Interviewer: The target is the galactitol-specific IIB component of a phosphotransferase system, from the Terrabacteria group.

Target sequence: MKIVAVCGMGIGTSVLLKMNAEKVLQDLGIDADIEAADIGVARGAAQTAEIVLTSEELAPEIGDVPAEVIVIENFFDLDEIHKKLSAAVR

Starting minibinder: SPYEYEYSEEDFEKIVDAIIENDPENFEEEVEYIAKMMPPEQARLFKRIARRKAKENGLKLLKN

Modelled complex:
Amino acid sequence: MKIVAVCGMGIGTSVLLKMNAEKVLQDLGIDADIEAADIGVARGAAQTAEIVLTSEELAPEIGDVPAEVIVIENFFDLDEIHKKLSAAVR
Amino acid sequence: SPYEYEYSEEDFEKIVDAIIENDPENFEEEVEYIAKMMPPEQARLFKRIARRKAKENGLKLLKN
Repeated sequence: MKIVAVCGMGIGTSVLLKMNAEKVLQDLGIDADIEAADIGVARGAAQTAEIVLTSEELAPEIGDVPAEVIVIENFFDLDEIHKKLSAAVR
Repeated sequence: SPYEYEYSEEDFEKIVDAIIENDPENFEEEVEYIAKMMPPEQARLFKRIARRKAKENGLKLLKN
């Protein structure tokens, strides 16, 4: 399973989102490859991903991609990430 | 919530290294933005690691 994490502020915030999502996936027992990307790279990376984790601001810029686009409102909220990822990967 | 997460120094180093490697021109702005998302004690540790890494890589962390 391939996941792309993207935030509009830059690569640092995308890496933060990746790290928190990795924690959640380990807790769920799910093996996935998460890539942190900035917006300039994200649309291309999303073409081969199954899930895109992004912010509300960037979701429209991802556009139509085959991946399921999930908006995370608070990147520090592991309960939010857990709930949304578990729903997407069931 | 059963999910509480405390960032280690290694976690902060990974974030800072990614910024330096991929977007050093925006280093200070990204560091400040990320630090605002944290509790004050974690923000101070994150900024200390960012300053150390900036010096090791020849960057200057500029503050207004």

Designer: All structures and binding effects here are computed estimates, untested by experiment.

Interviewer: The binder's Lys60 lies in a loop with no lasting target contact. Is predicted binding preserved in the Lys60Val variant?

Designer: Yes, essentially preserved. Valine makes no steady contact either, and the starting design remains the incumbent.

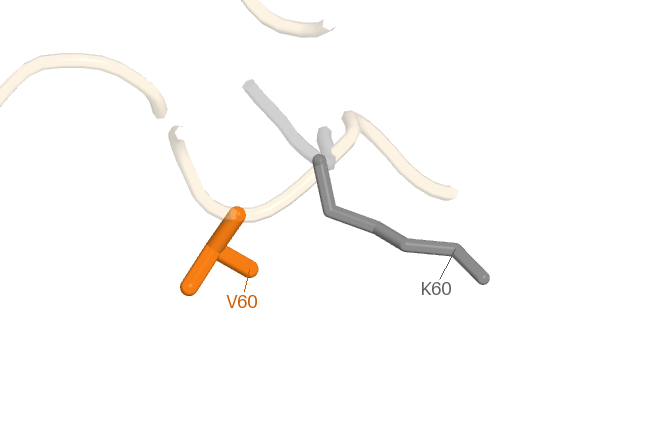
Lys60Val, with no target residue close enough to draw; close-ups show the old side chain gray, the new one orange and target residues blue. Each close-up shows one of several predicted models, with close polar atoms joined by dashes; the description keeps to bonds found in a majority of the models.

Interviewer: Glu29, in the binder's second helix, grazes the target's Met9. Is Glu29Tyr predicted to bind more strongly or more weakly?

Designer: Neither; about equally. Tyrosine finds no steady partner, so its ring seems to add little, although the binder's Tyr5 gains a hydrogen bond to target Lys23. The incumbent stays.

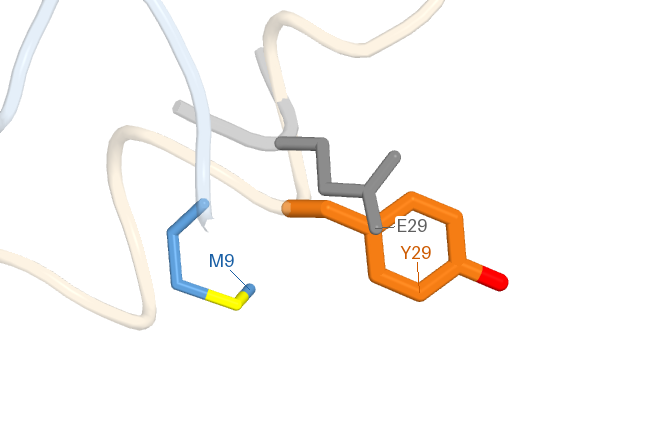
Glu29Tyr beside target Met9.

Interviewer: The binder's loop residue Tyr3 rests against target Asp79 and His82, hydrogen-bonding to the histidine. Could Tyr3Phe give a tighter hold?

Designer: No, the modelled hold stays similar, and tyrosine is kept. Phenylalanine loses that bond but touches both residues plus target Asp27 and Leu78, and its backbone bonds to Asp79. The hydroxyl appears dispensable.

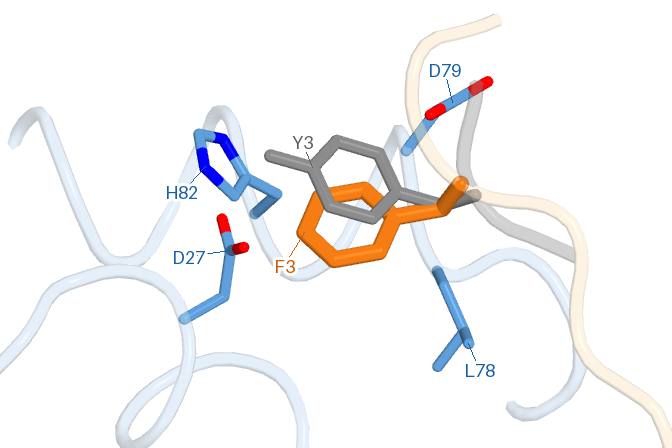
Tyr3Phe with target Asp27, Leu78, Asp79 and His82.

Interviewer: In the same binder loop, Tyr5 leans on target Lys23 and Leu78. Is binding lost with Tyr5Val?

Designer: No, it's predicted to be preserved. Valine retains only Leu78, suggesting the large ring contributes little. The swap isn't adopted.

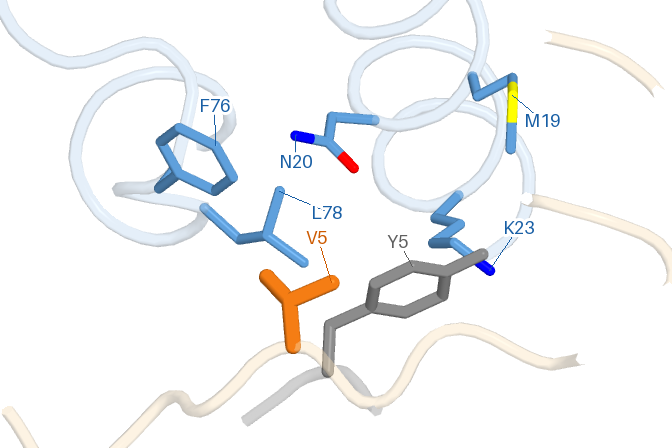
Tyr5Val with target Met19, Asn20, Lys23, Phe76 and Leu78.

Interviewer: The binder's loop residue Pro2 brushes target Asp79. Would Pro2Leu bind less or more avidly than the incumbent?

Designer: About equally, by prediction. Leucine has no lasting contact, so this position looks peripheral. Proline stays.

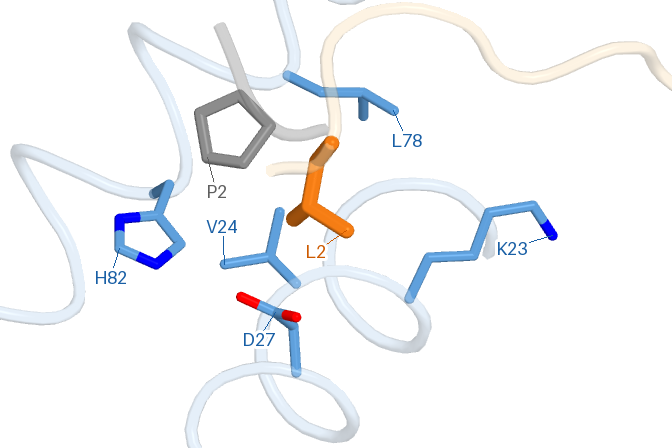
Pro2Leu, the old binder laid onto the new pose, with target Lys23, Val24, Asp27, Leu78 and His82.

Interviewer: Glu30, in the binder's second helix, meets target Gly10 and hydrogen-bonds to the backbone of Gly12. Is binding preserved with Glu30Leu?

Designer: No, it's predicted to be greatly reduced, and the swap is dropped. No reliable bound arrangement emerges, so leucine's contacts are unknown. A carboxylate can accept hydrogen bonds from backbone amides and leucine's side chain cannot, which may remove an anchor.

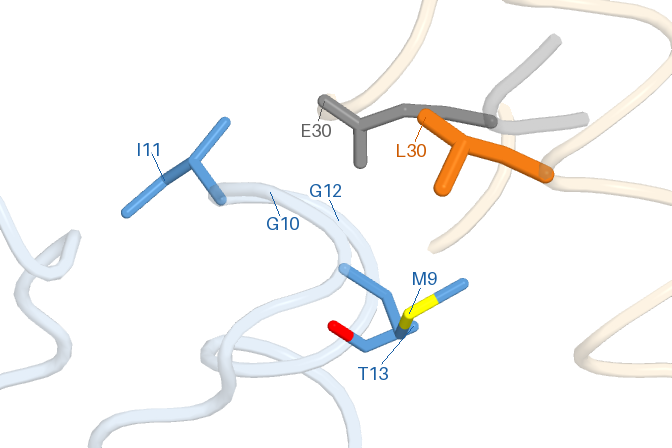
Glu30Leu with target Met9, Gly10, Ile11, Gly12 and Thr13.

Interviewer: The binder's loop residue Tyr7 contacts target Leu16, Met19, Asn20 and Phe76, with a hydrogen bond to Asn20. Pick the word for Tyr7Met's predicted binding: stronger or weaker?

Designer: Stronger, by a large margin, making it the incumbent. Methionine gives up Asn20 but keeps the hydrophobic partners. Elsewhere, binder Phe12, Lys14 and Glu30 gain contact with target Phe76, Met19 and Gly12, respectively. A flexible, nonpolar chain probably fits this greasy patch better than a rigid ring, letting the binder settle in.

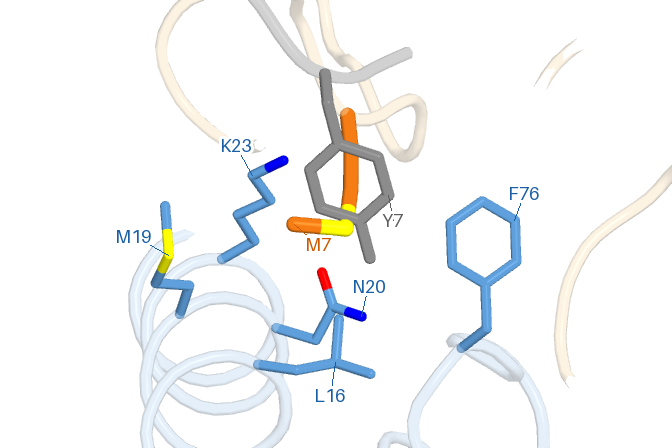
Tyr7Met with target Leu16, Met19, Asn20, Lys23 and Phe76.

Interviewer: The binder's Tyr5 now touches target Leu78 and hydrogen-bonds to Asp27. Could Tyr5Asn tighten the hold?

Designer: Yes, a tighter hold is predicted, and it carries forward. Asparagine bonds to target Asn20, Lys23 and the Phe76 backbone while lying against Phe76 and Leu78. Binder Glu30 also reaches target Met9. The small amide can both donate and accept hydrogen bonds, which likely suits this polar rim in a way valine could not.

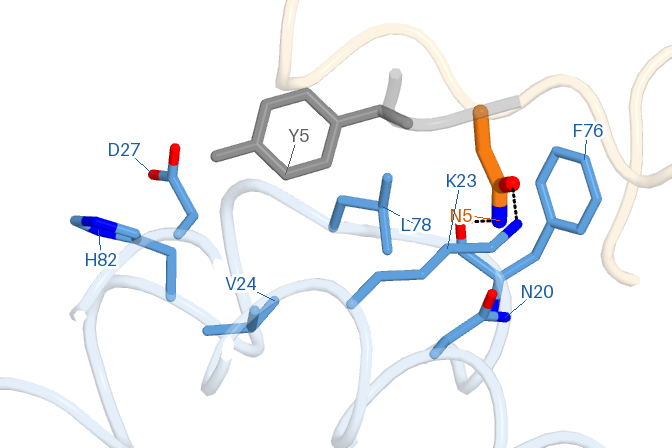
Tyr5Asn with target Asn20, Lys23, Val24, Asp27, Phe76, Leu78 and His82.

Interviewer: Met37, in the binder's second helix, sits against target Phe75, with a backbone hydrogen bond to Asn74. Is binding lost with Met37Glu?

Designer: Yes, predicted binding declines sharply, so methionine stays. Glutamate touches only target Phe76. Binder Asn5, Asn22 and Asn26 also lose links to target Asn20, Ile11 and Met9, respectively. A charge probably sits poorly on this aromatic surface, unsettling the wider interface.

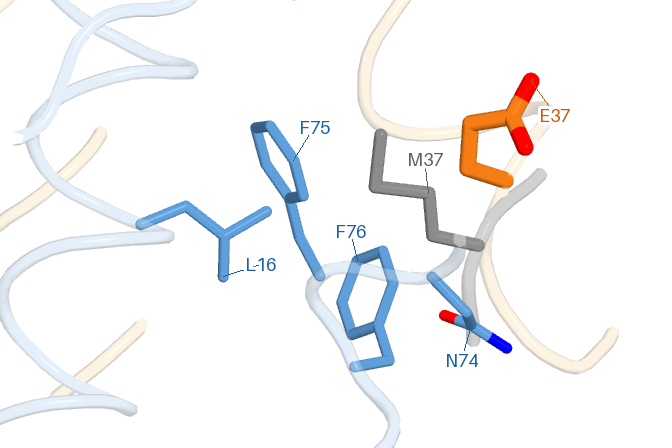
Met37Glu with target Leu16, Asn74, Phe75 and Phe76.

Interviewer: From that same methionine beside target Asn74 and Phe75, would Met37Tyr bind less or more avidly?

Designer: Less avidly in the model, so it's set aside. Tyrosine touches Asn74 but loses the hydrogen bond and Phe75. Binder Tyr3 gains target Asp27, while binder Glu29 leaves target Met9. Since an uncharged ring also falls short, methionine's slim, pliable shape may matter too.

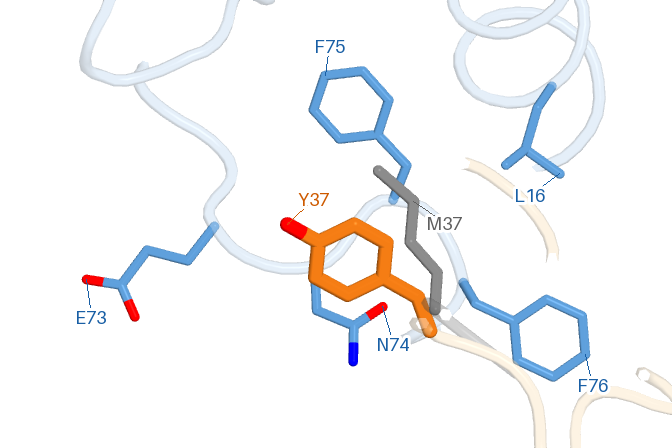
Met37Tyr with target Leu16, Glu73, Asn74, Phe75 and Phe76.

Interviewer: Asp11, in the binder's first helix, contacts target Met19 and forms a salt bridge with Lys23. Does Asp11Glu preserve binding?

Designer: It's predicted to preserve and improve it, and becomes the incumbent. The partners are unchanged, so contacts don't explain the gain. Perhaps the longer chain fits more comfortably or favors the helix.

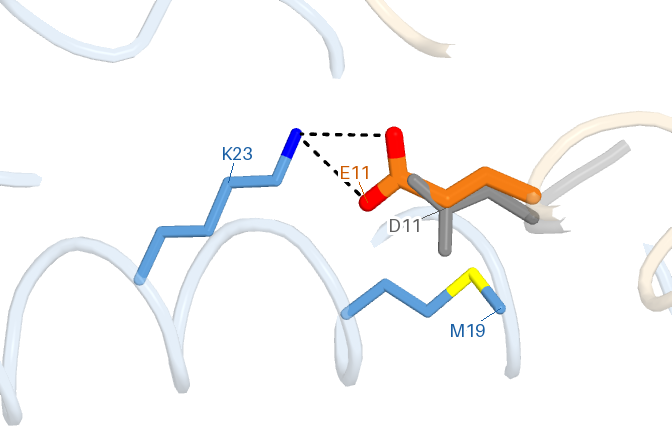
Asp11Glu with target Met19 and Lys23.

Interviewer: In the binder's first helix, Lys14 touches target Met19, and Asn22 touches target Ile11. Binder Phe27 and Glu41, in the second and third helices, have no steady contact. Is Lys14Ile+Asn22Asp+Phe27Met+Glu41Ser stronger or weaker?

Designer: Stronger, by prediction, and all four carry forward. Ile14 and Asp22 keep those partners, though Asp22 lies near the like-charged target Asp38. Met27 and Ser41 remain unengaged, and binder Ile34 loses target Gly12. Isoleucine may suit the nonpolar Met19, but no single swap can be credited.

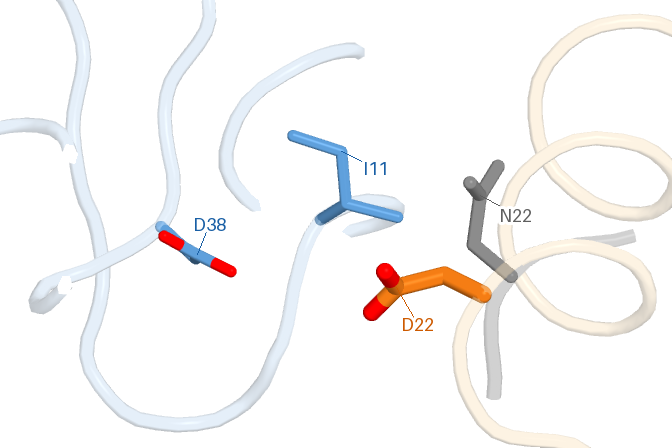
Asn22Asp with target Ile11 and Asp38.

Interviewer: The binder's loop residue Glu6 skims target Lys23, and its second-helix Asn26 hydrogen-bonds to the target's Met9 backbone. Binder Ile49, in the third helix, and Leu62, in a loop, lack steady contacts. Could Glu6Lys+Asn26Ile+Ile49Val+Leu62Glu hold tighter?

Designer: No, the computed hold stays similar, and none is kept. Lys6 still skims Lys23, Ile26 only brushes target Met9 and Gly10, and the others remain unengaged. The lost hydrogen bond may be inessential, though the swaps could offset one another.

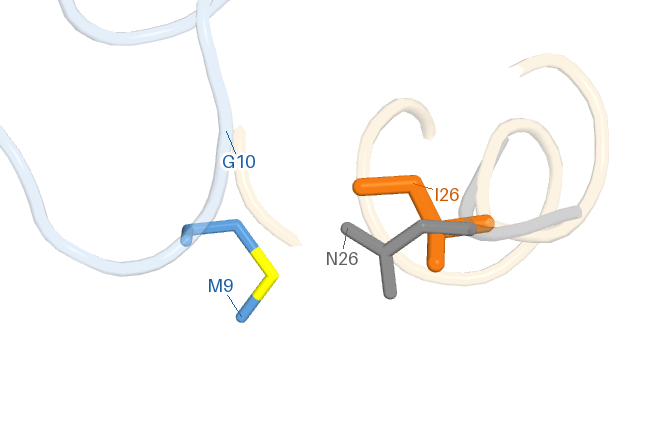
Asn26Ile with target Met9 and Gly10.

Interviewer: The binder's Glu11 touches target Met19 and pairs with Lys23. Is binding lost with Glu11Gln?

Designer: No, it's expected to be preserved, and glutamate stays. Glutamine keeps Met19 without the salt bridge, and binder Met7 regains contact with Met19. Glutamine and glutamate are similar in length, so reach may count more than charge here.

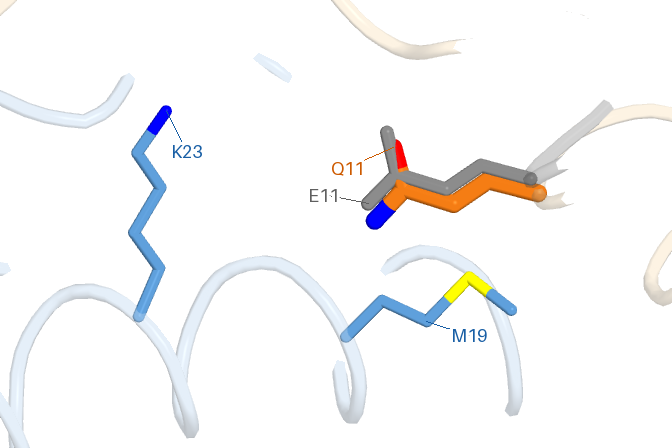
Glu11Gln with target Met19 and Lys23.

Interviewer: Ala18, in the binder's first helix, lightly touches target Ile11 and Val15. Would Ala18Met bind less or more avidly?

Designer: About equally in the prediction, so alanine stays. Methionine nestles against both, and binder Glu30 trades packing against target Thr13 for a hydrogen bond. The contacts don't explain why this added hydrophobic surface brings no clear gain.

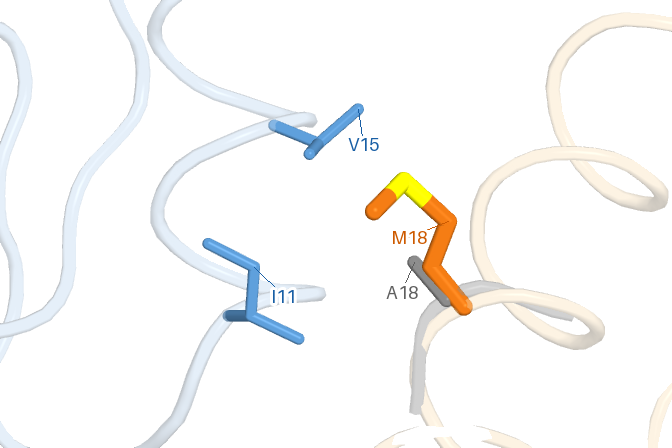
Ala18Met with target Ile11 and Val15.

Interviewer: The binder's loop residue Glu4 grazes target Leu78. Is binding preserved with Glu4Lys?

Designer: Yes, essentially preserved in the model, and the incumbent stands. Lysine makes no lasting contact, so charge probably matters little here.

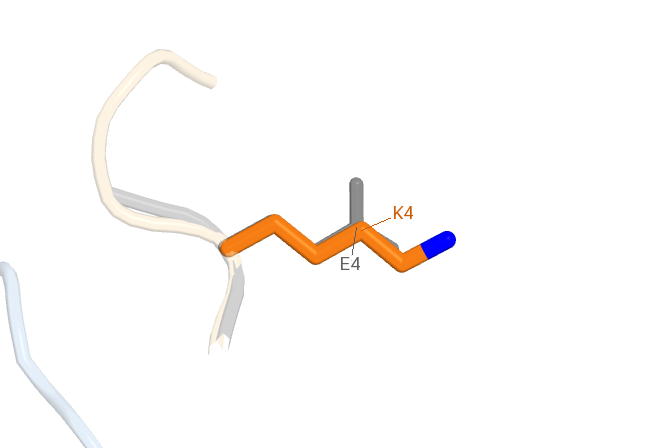
Glu4Lys, with no target residue near enough to draw.

Interviewer: Which design comes out best overall?

Designer: The one carrying Tyr5Asn+Met7 in place of the two loop tyrosines, together with Asp11Glu+Lys14Ile+Asn22Asp+Phe27Met+Glu41Ser. Its predicted binding is far better than the start's, with a confidently modelled interface.

Final sequence: SPYENEMSEEEFEIIVDAIIEDDPENMEEEVEYIAKMMPPSQARLFKRIARRKAKENGLKLLKN

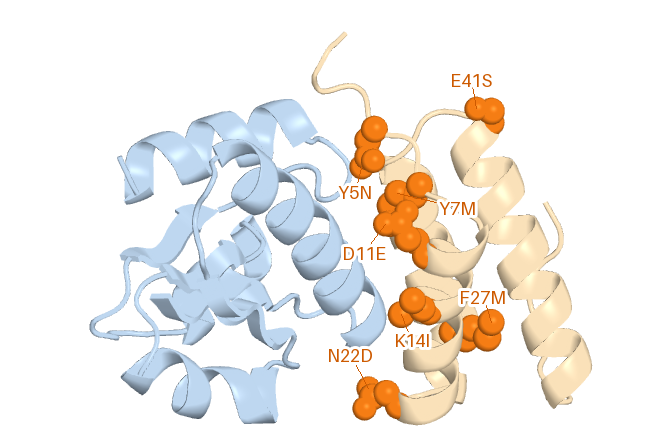
The final complex, target pale blue and binder pale orange, with side chains that differ from the start as orange spheres.

Interviewer: What does this target want from a binder?

Designer: The predictions favor nonpolar cover over the target's Leu16, Met19, Phe75 and Phe76. Flexible methionines suit binder positions 7 and 37, accompanied by Ile14, Ile15, Ile34 and Met38, whose individual contributions are untested.

They also favor well-placed polar groups: binder Glu30 against the backbone of target Gly12 and Thr13, and a small amide at binder position 5 linking target Asn20, Lys23 and Phe76. Binder position 11 prefers glutamate to aspartate, with glutamine about as good, while position 3 accepts tyrosine or phenylalanine beside target His82.

They argue against leucine at binder position 30, glutamate or tyrosine at 37, and tyrosine at 5 or 7. Extra bulk at 18 or 29, and the swaps at the peripheral positions 2, 4 and 60, offer little predicted gain.